# An antibody Fv against MafB, mutation by mutation

## The starting design

The starting design was an antibody Fv that sat across a helix of MafB, from Pseudomonadota, holding it mainly with CDR-H2, CDR-H3 and CDR-L3. All structures and outcomes here came from computational prediction, and binding was never measured.

Target: MAGGNKSLKIGTQSVEKSTGRTIPNNLKEQLAMEEVKANPQGKTPARIPPMSDTKNGWLAKDGWVKRVQNINKVEIHYIENTRTGEKTDFKFKD

Starting Fv: VH: EVQLVESGGGLVQPKGSLKLSCAASGFTFSDSVMNWVRQAPGKGLEWVARILSKSSNYATYYADSVKDRFTISRDDSQSMLYLQMNNLKTEDTAMYYCVRLAILKTDETMPLYFDYWGQGTLVTVSA VL: DIQMTQSTSSLSASLGDRVTISCRASQDINNNLNWYQQKPDGTVKVLIYYTNNLYSGVPSRFSGSGSGTDYSLTISNLEQEDIATYFCQQMESLRVTFGGGTKLEIK

This is the structural model for those sequences.
């Protein structure tokens, strides 16, 4: 992780919030991220473990899935709740 | 033919406000990423603000020198770009250019550059 | 921010000359370097994008080169219409920055 979002709180093993970089390095990345946020069309990779982020409460049993979207050769990840349609935790893949 | 025509410049006192306009034609404005660039008298060019296209929810970005004082906005139905300038300072005196960002997505490198510039509108901030 | 430096602020040359204008970035900009021409009336136009790509309609006597932090614009066979100020500009970072400009005059 290129870790701009290392805002952890506190000193335990619960740092799973650091899922990737949120700050674009350049204009190409800025354009891609805003396009993904405005029009999420990500797909769930076939061979990944179910969501288990207990720190943030993003669990597969509650409907959360990982999504991956590539725009102009920029790979962007986010999570979606398939029950509510909520999309959050948009990050770059480093 | 692409055209960008700025207006709304003028003389204003410090701490005053002014709203610039840019009329665009010759392209699909809602698909565009638009910017303001300024040039103080006898000085170089300085990027001021950017507003993304409709497909990017019109996200906005600002230079630190104008952040929280200037607001970029657009009206796609009228093909207009705006710059609301508040709490003006003498260092904001400049020619303000309306500028389109070219994005060459079909090129592997995806070059980005300002392909069309308006003629500019002059803002003078003086006591 | 990435600082762009054009060490020559003013340059005089004769018609027909070959002129080179230099531009240096404070860090690697990965060839994301553009050149703009500002005529005396204030009109600004793009000449070259992504280091060495000539914009449509720009005369072939303009060319660009460089990599990393060091870039240049070359004008061969200088013509009267080339009287202008030339700006380099990086588009590598979110905060676009320009060089200070090089004013070209014909002697």
């Amino acid at each position: 992780m290129a870790g701009g979002n290392k805002s952890l709180k506190i000193g335990t093993q619960s740092v799973e919030k650091s899922t990737g970089r949120t700050i674009p390095n350049n204009l190409k990345e800025q354009l891609a991220m805003e396009e993904v946020k405005a029009n999420p069309q990500g797909k769930t990779p076939a061979r990944i473990p179910p969501m288990s982020d207990t720190k943030n409460g993003w669990l597969a049993k509650d409907g959360w899935v990982k999504r991956v979207q590539n725009i102009n050769k920029v790979e962007i990840h986010y999570i979606e709740n398939t029950r509510t349609g909520e999309k959050t935790d948009f990050k770059f893949k480093d | 033919e692409v055209q960008l025509v700025e207006s709304g410049g003028g003389l204003v006192q410090p701490k005053g406000s002014l709203k610039l306009s840019c009329a665009a034609s010759g392209f699909t404005f809602s698909d565009s990423v638009m910017n303001w660039v300024r040039q103080a008298p006898g000085k170089g060019l300085e990027w001021v603000a950017r507003i993304l296209s409709k497909s990017s929810n019109y996200a906005t970005y600002y230079a630190d020198s104008v952040k929280d004082r200037f607001t970029i906005s657009r009206d796609d139905s009228q093909s207009m770009l705006y710059l609301q300038m508040n709490n003006l300072k003498t260092e904001d005196t400049a020619m303000y250019y309306c500028v389109r960002l070219a994005i060459l997505k079909t090129d592997e490198t995806m070059p980005l550059y300002f392909d069309y510039w308006g003629q500019g509108t002059l803002v003078t901030v003086s006591a | 921010d990435i600082q762009m430096t054009q060490s020559t602020s003013s340059l005089s040359a004769s018609l027909g000359d070959r002129v080179t204008i230099s531009c240096r970035a404070s860090q690697d900009i990965n060839n994301n370097l553009n050149w703009y021409q500002q005529k005396p009336d204030g009109t600004v136009k793009v000449l070259i994008y992504y280091t060495n790509n000539l914009y449509s309609g720009v005369p072939s006597r303009f060319s660009g080169s460089g990599s990393g932090t060091d870039y240049s614009l070359t004008i061969s066979n200088l013509e009267q219409e080339d009287i202008a100020t030339y700006f380099c500009q990086q588009m590598e970072s979110l905060r676009v920055t320009f060089g200070g400009g090089t004013k070209l005059e014909i002697k």

Residues are numbered sequentially along each chain. H: and L: mark the binder's heavy and light chains, and target residues have no prefix.

H:R50, H:L101, H:L112 and L:M91 gathered around L27, while H:L52 and H:I103 covered L31. Beside this hydrophobic patch, H:R50 hydrogen-bonded to Q30, H:Y61 hydrogen-bonded to E34, and H:K105 formed a salt bridge with E35. Each round was built on and compared with the reference, the best design up to that point.

## Round 1: H:E108->G and H:L112->M

Predicted affinity decreased sharply with this pair. H:L112 had rested against L27, while H:E108 only grazed K73. The variant could not be placed reliably. Glycine may have loosened CDR-H3, or methionine may have fitted L27 less well.

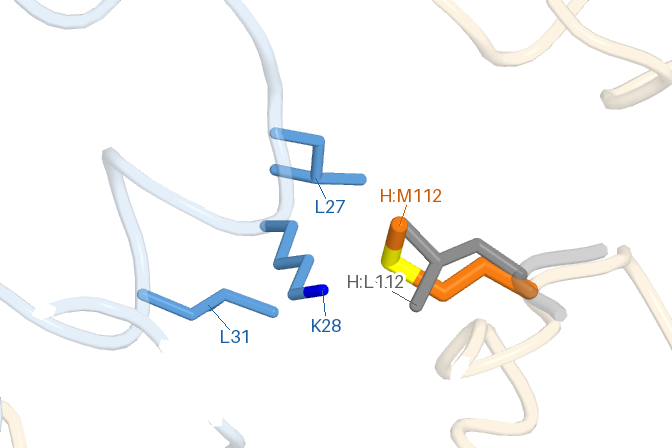
H:L112->M near L27, K28 and L31, with the old side chain in gray, the new one in orange and target residues in blue. In every panel, a dashed line is a polar contact in that particular model; some don't hold up in repeat predictions, and the text doesn't count them.

## Round 2: H:I103->L and L:L94->A

These mutations decreased predicted affinity. H:I103 had covered L31, and L:L94 had lain against P24, N26 and Q30. No dependable pose emerged, though alanine was probably too short to span the same surface.

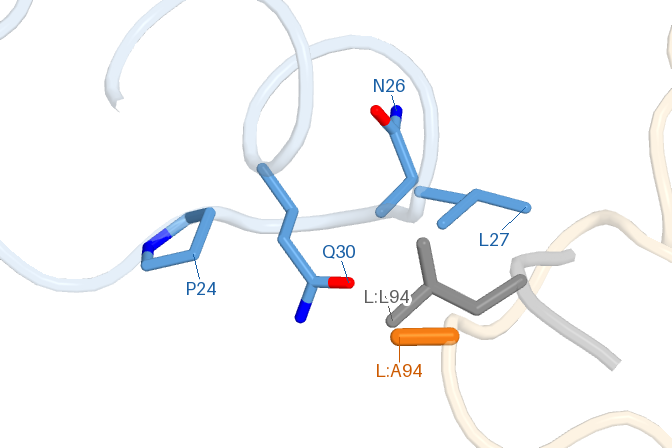
L:L94->A beside P24, N26, L27 and Q30.

## Round 3: H:L52->W and H:S56->Q

Enlarging these CDR-H2 residues brought a decrease in predicted affinity. Both had contacted E34, and H:L52 also met L31. The new pose was uncertain, so crowding against the helix is only a plausible explanation.

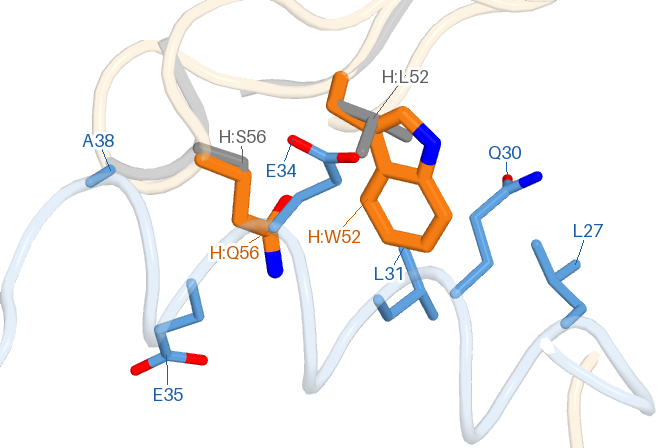
H:S56->Q and H:L52->W laid onto the reference pose, near L31, E34 and E35.

## Round 4: H:L112->F, L:M91->L and L:L94->R

Together, these caused a large decrease in predicted affinity. H:L112 and L:M91 had flanked L27, with L:L94 nearby on P24, N26 and Q30. Reshaping this nonpolar cluster and adding a charge may have disrupted it, but there was no trustworthy pose to inspect.

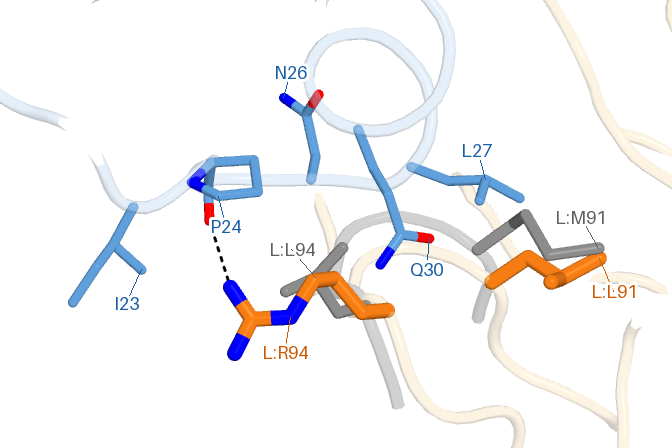
L:L94->R and L:M91->L near P24, N26, L27 and Q30.

## Round 5: H:R50->P and H:E108->L

Predicted affinity decreased. H:R50 had engaged L27 and Q30, while H:E108 lay at the edge near K73. The variant's placement was unresolved. Proline cannot supply arginine's hydrogen bond and may also have distorted the backbone.

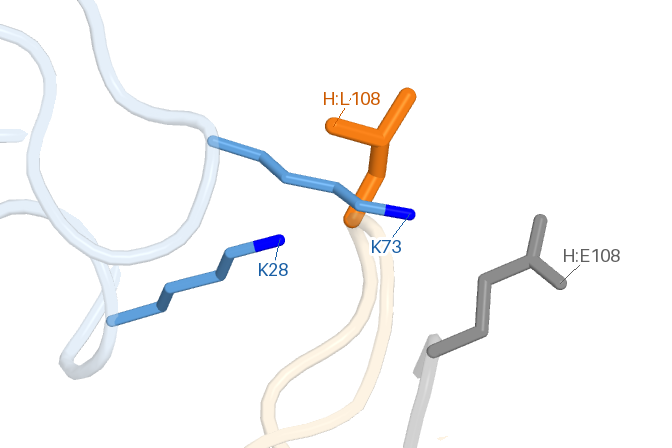
H:E108->L laid onto the reference pose, near K28 and K73.

## Round 6: H:S56->Q, H:L101->I and H:L112->K

This combination decreased predicted affinity. Both leucines had contacted L27, and the serine had met E34. No reliable pose was found. Burying lysine beside L27 would probably be costly, although its effect was not isolated.

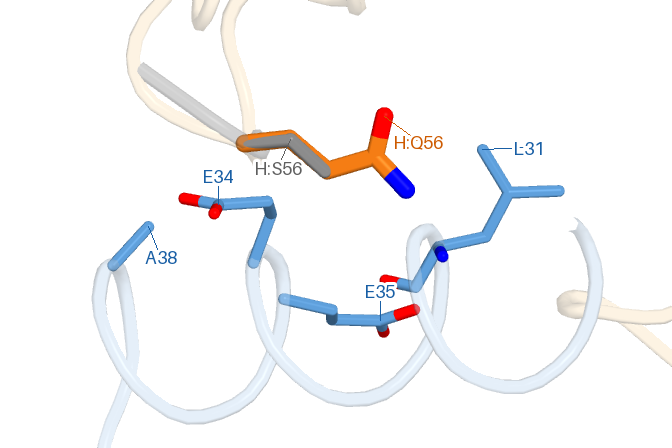
H:S56->Q laid onto the reference pose, near L31, E34, E35 and A38.

## Round 7: H:R50->M, H:A59->L and L:S93->R

Predicted affinity was essentially unchanged, so the starting design remained the reference. H:M50 gave up the contacts with L27 and Q30, and H:L59 stayed against E34. L:R93 hydrogen-bonded to the N25 backbone, where serine had only brushed the target.

As the pose shifted, the H:E108 backbone bonded to K28, L:E92 formed a backbone hydrogen bond with L27, and L:L94 traded P24 for L27. H:Y61 lost its bond to E34, and H:N57 left A38. Gains and losses apparently balanced.

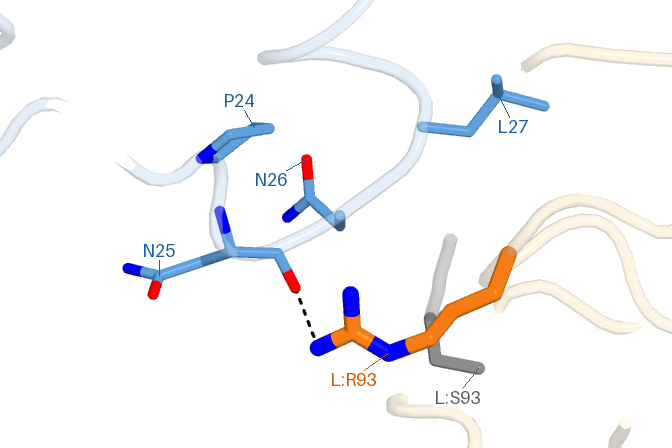
L:S93->R beside P24, N25, N26 and L27.

## Round 8: H:S55->G and H:P111->L

Predicted affinity increased, and both mutations entered the reference. H:S55 had skimmed E35 and A38, and glycine skimmed only A38. Neither H:P111 nor H:L111 made lasting contact with the target.

The gains appeared elsewhere as the pose shifted: the H:T106 backbone hydrogen-bonded to N72, H:T109 hydrogen-bonded to K28, and H:M110 reached L31. Adding glycine and removing proline both relax backbone constraints, which may have let the loops settle more closely.

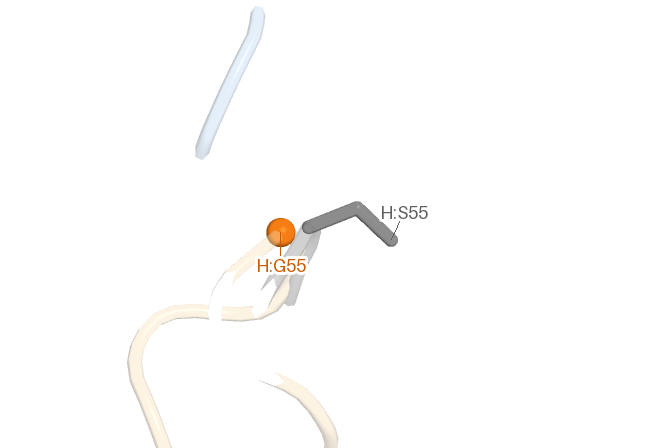
H:S55->G, with no target residue near enough to be drawn.

## Round 9: H:T109->L and L:S93->I

A decrease in predicted affinity followed these mutations. H:T109 had bonded to K28, and L:S93 had grazed N26 and L27. The Fv adopted another pose, with H:L109 just reaching K61 and D62, and L:I93 near T82 and R83. Losing the threonine hydroxyl may have contributed.

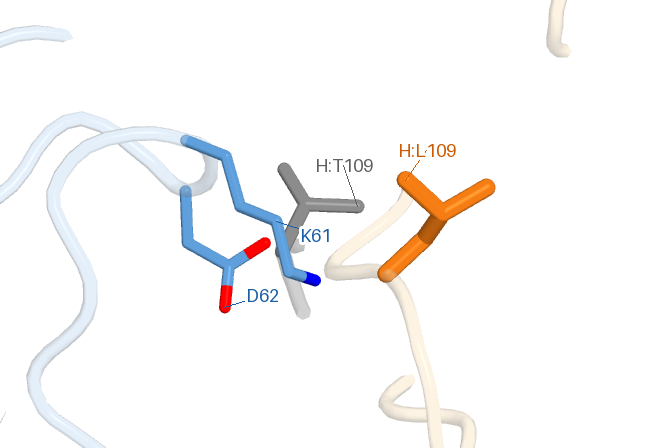
H:T109->L near K61 and D62, with the earlier binder laid onto the new pose.

## Round 10: H:L52->A and L:M91->T

These smaller side chains increased predicted affinity and were carried forward. H:L52 had pressed against L31 and E34, whereas alanine hardly reached E34. L:T91 touched L27 lightly, as methionine had in the reference. The pose shifted, and H:R50 lost its packing against L27. These contacts do not explain the gain.

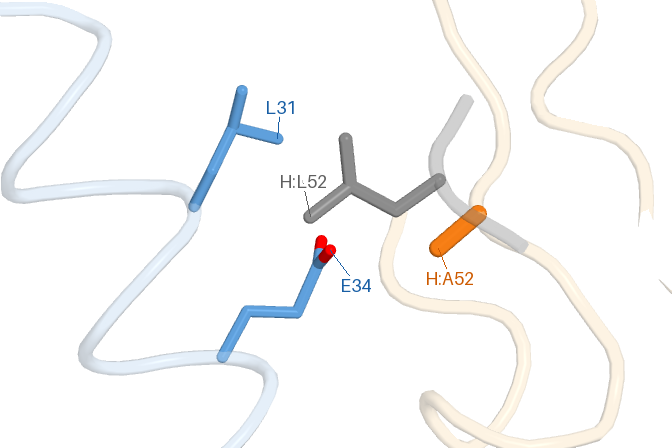
H:L52->A beside L31 and E34.

## Round 11: H:E108->D and L:S93->L

Predicted affinity decreased steeply. H:E108 had made only glancing contact with K28, N72 and K73, as had L:S93 with L27. The variant had no credible pose, and such faint contacts leave the size of the loss unexplained.

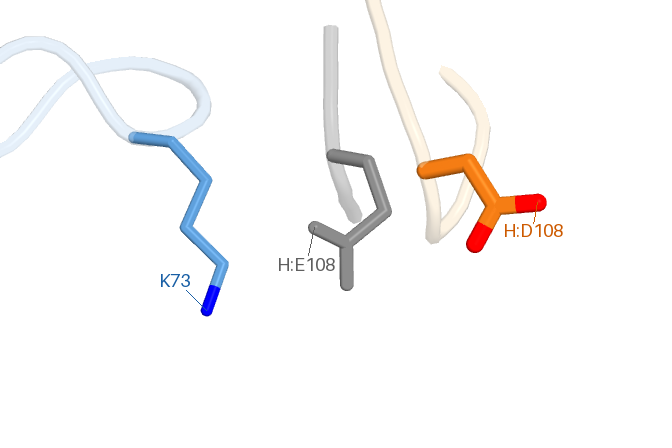
H:E108->D laid onto the reference pose, near K73.

## Round 12: H:K105->R and H:M110->I

The pair produced a large decrease in predicted affinity. H:K105 had paired with E35 and leaned on N72, while H:M110 lay among K28, L31, A32 and N72. In a different pose, H:R105 bonded to D62 and the S7 backbone, and H:I110 met D62 and R83. Charge and hydrophobicity were preserved, suggesting that the original site depended on side-chain shape at one or both positions.

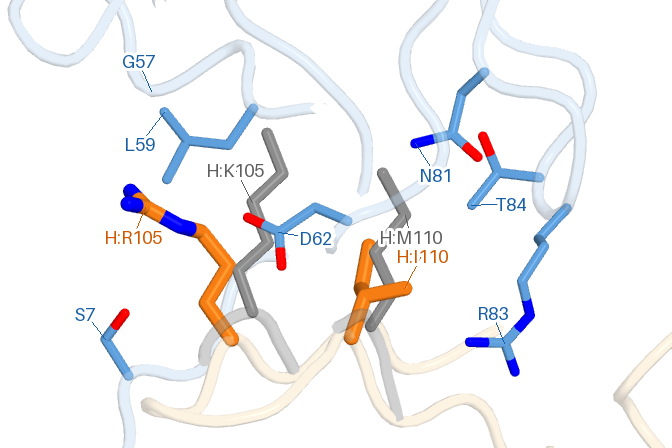
H:M110->I and H:K105->R near S7, D62 and R83, with the earlier binder laid onto the new pose.

## Round 13: H:N57->Y, H:E108->Y and L:L94->V

With these mutations, predicted affinity decreased greatly. H:N57 had rested on A38, H:E108 had been peripheral, and L:L94 had covered P24, N26 and Q30. The Fv relocated: H:Y57 engaged E16, K37 and F90, H:Y108 made a backbone hydrogen bond to K61, and L:V94 lay along T82 to T84. The new contacts apparently could not compensate for the old interface.

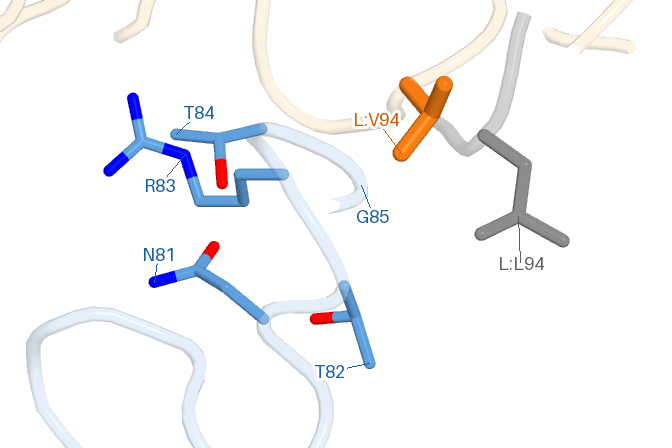
L:L94->V near T82, R83 and T84, with the earlier binder laid onto the new pose.

## Round 14: H:G55->V and L:S93->Y

The two larger residues decreased predicted affinity. H:V55 grazed A38 as glycine had, and L:Y93 extended serine's faint contact with L27 to N25 and N26. Contacts changed too little to explain the loss, though valine may have restricted CDR-H2.

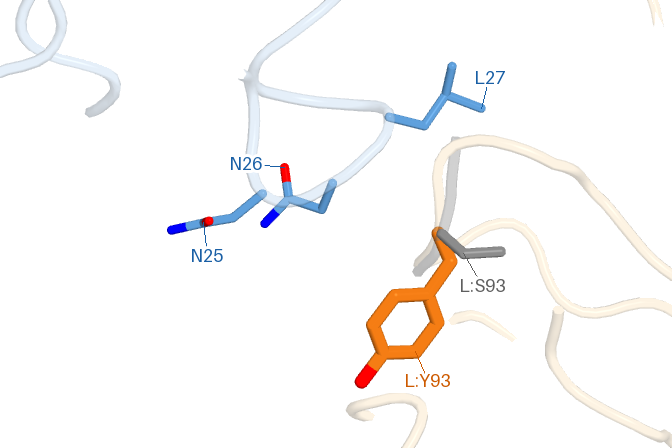
L:S93->Y beside N25, N26 and L27.

## Round 15: H:L101->F, H:D107->P and L:L94->M

Predicted affinity increased, making this variant the reference. H:L101 had no longer held the target, but phenylalanine just reached L27 and L31. H:P107 kept aspartate's light contact with N72 and K73, and L:M94 covered P24, N26 and Q30 as leucine had. Fuller packing or a stiffer CDR-H3 could have helped, but no mutation can be credited alone.

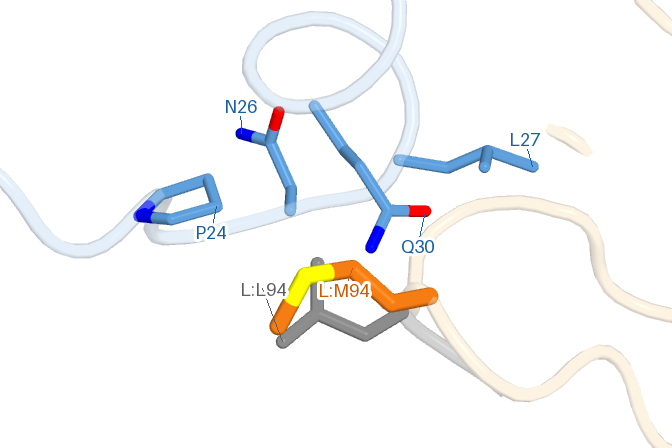
L:L94->M beside P24, N26, L27 and Q30.

## The final design

The best design came from round 15, with a large increase in predicted affinity over the start. It carried H:L52->A, H:S55->G, H:L101->F, H:D107->P, H:P111->L, L:M91->T and L:L94->M.

Final Fv: VH: EVQLVESGGGLVQPKGSLKLSCAASGFTFSDSVMNWVRQAPGKGLEWVARIASKGSNYATYYADSVKDRFTISRDDSQSMLYLQMNNLKTEDTAMYYCVRFAILKTPETMLLYFDYWGQGTLVTVSA VL: DIQMTQSTSSLSASLGDRVTISCRASQDINNNLNWYQQKPDGTVKVLIYYTNNLYSGVPSRFSGSGSGTDYSLTISNLEQEDIATYFCQQTESMRVTFGGGTKLEIK

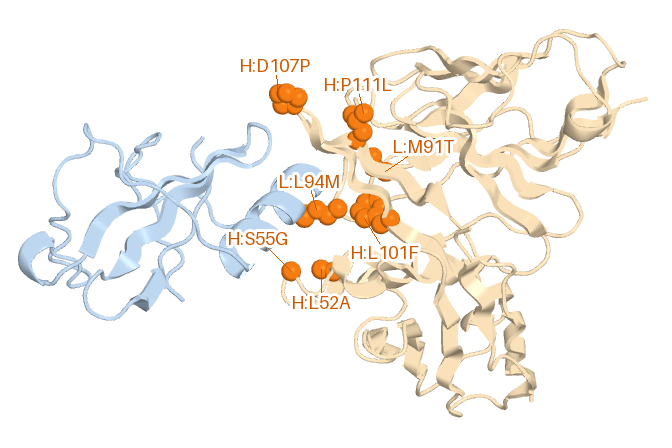
The final complex, with MafB in pale blue, the Fv in pale orange and side chains that differ from the start as orange spheres.

## What MafB wants from a binder

The predictions favored nonpolar cover for L27 and L31, supplied by H:I103, H:M110 and H:L112, and leucine or methionine at L:94 against P24, N26 and Q30. Polar partners surrounded this core: H:K105 for E35, H:Y61 for E34 and H:R50 for Q30, although the last two bonds were dispensable in one shifted pose. Backbone hydrogen bonds tied H:T106 and H:T109 to N72, and L:E92 to L27. The favored CDR-H2 was compact, with small residues at H:52, H:55 and H:56.

Predictions disfavored every combination that replaced H:L112 or H:E108, put a large hydrophobic residue at L:93, or placed alanine, valine or arginine at L:94. Even conservative changes to H:K105 and H:M110 together were costly. Because mutations always came in groups, these preferences remain inferences about individual positions.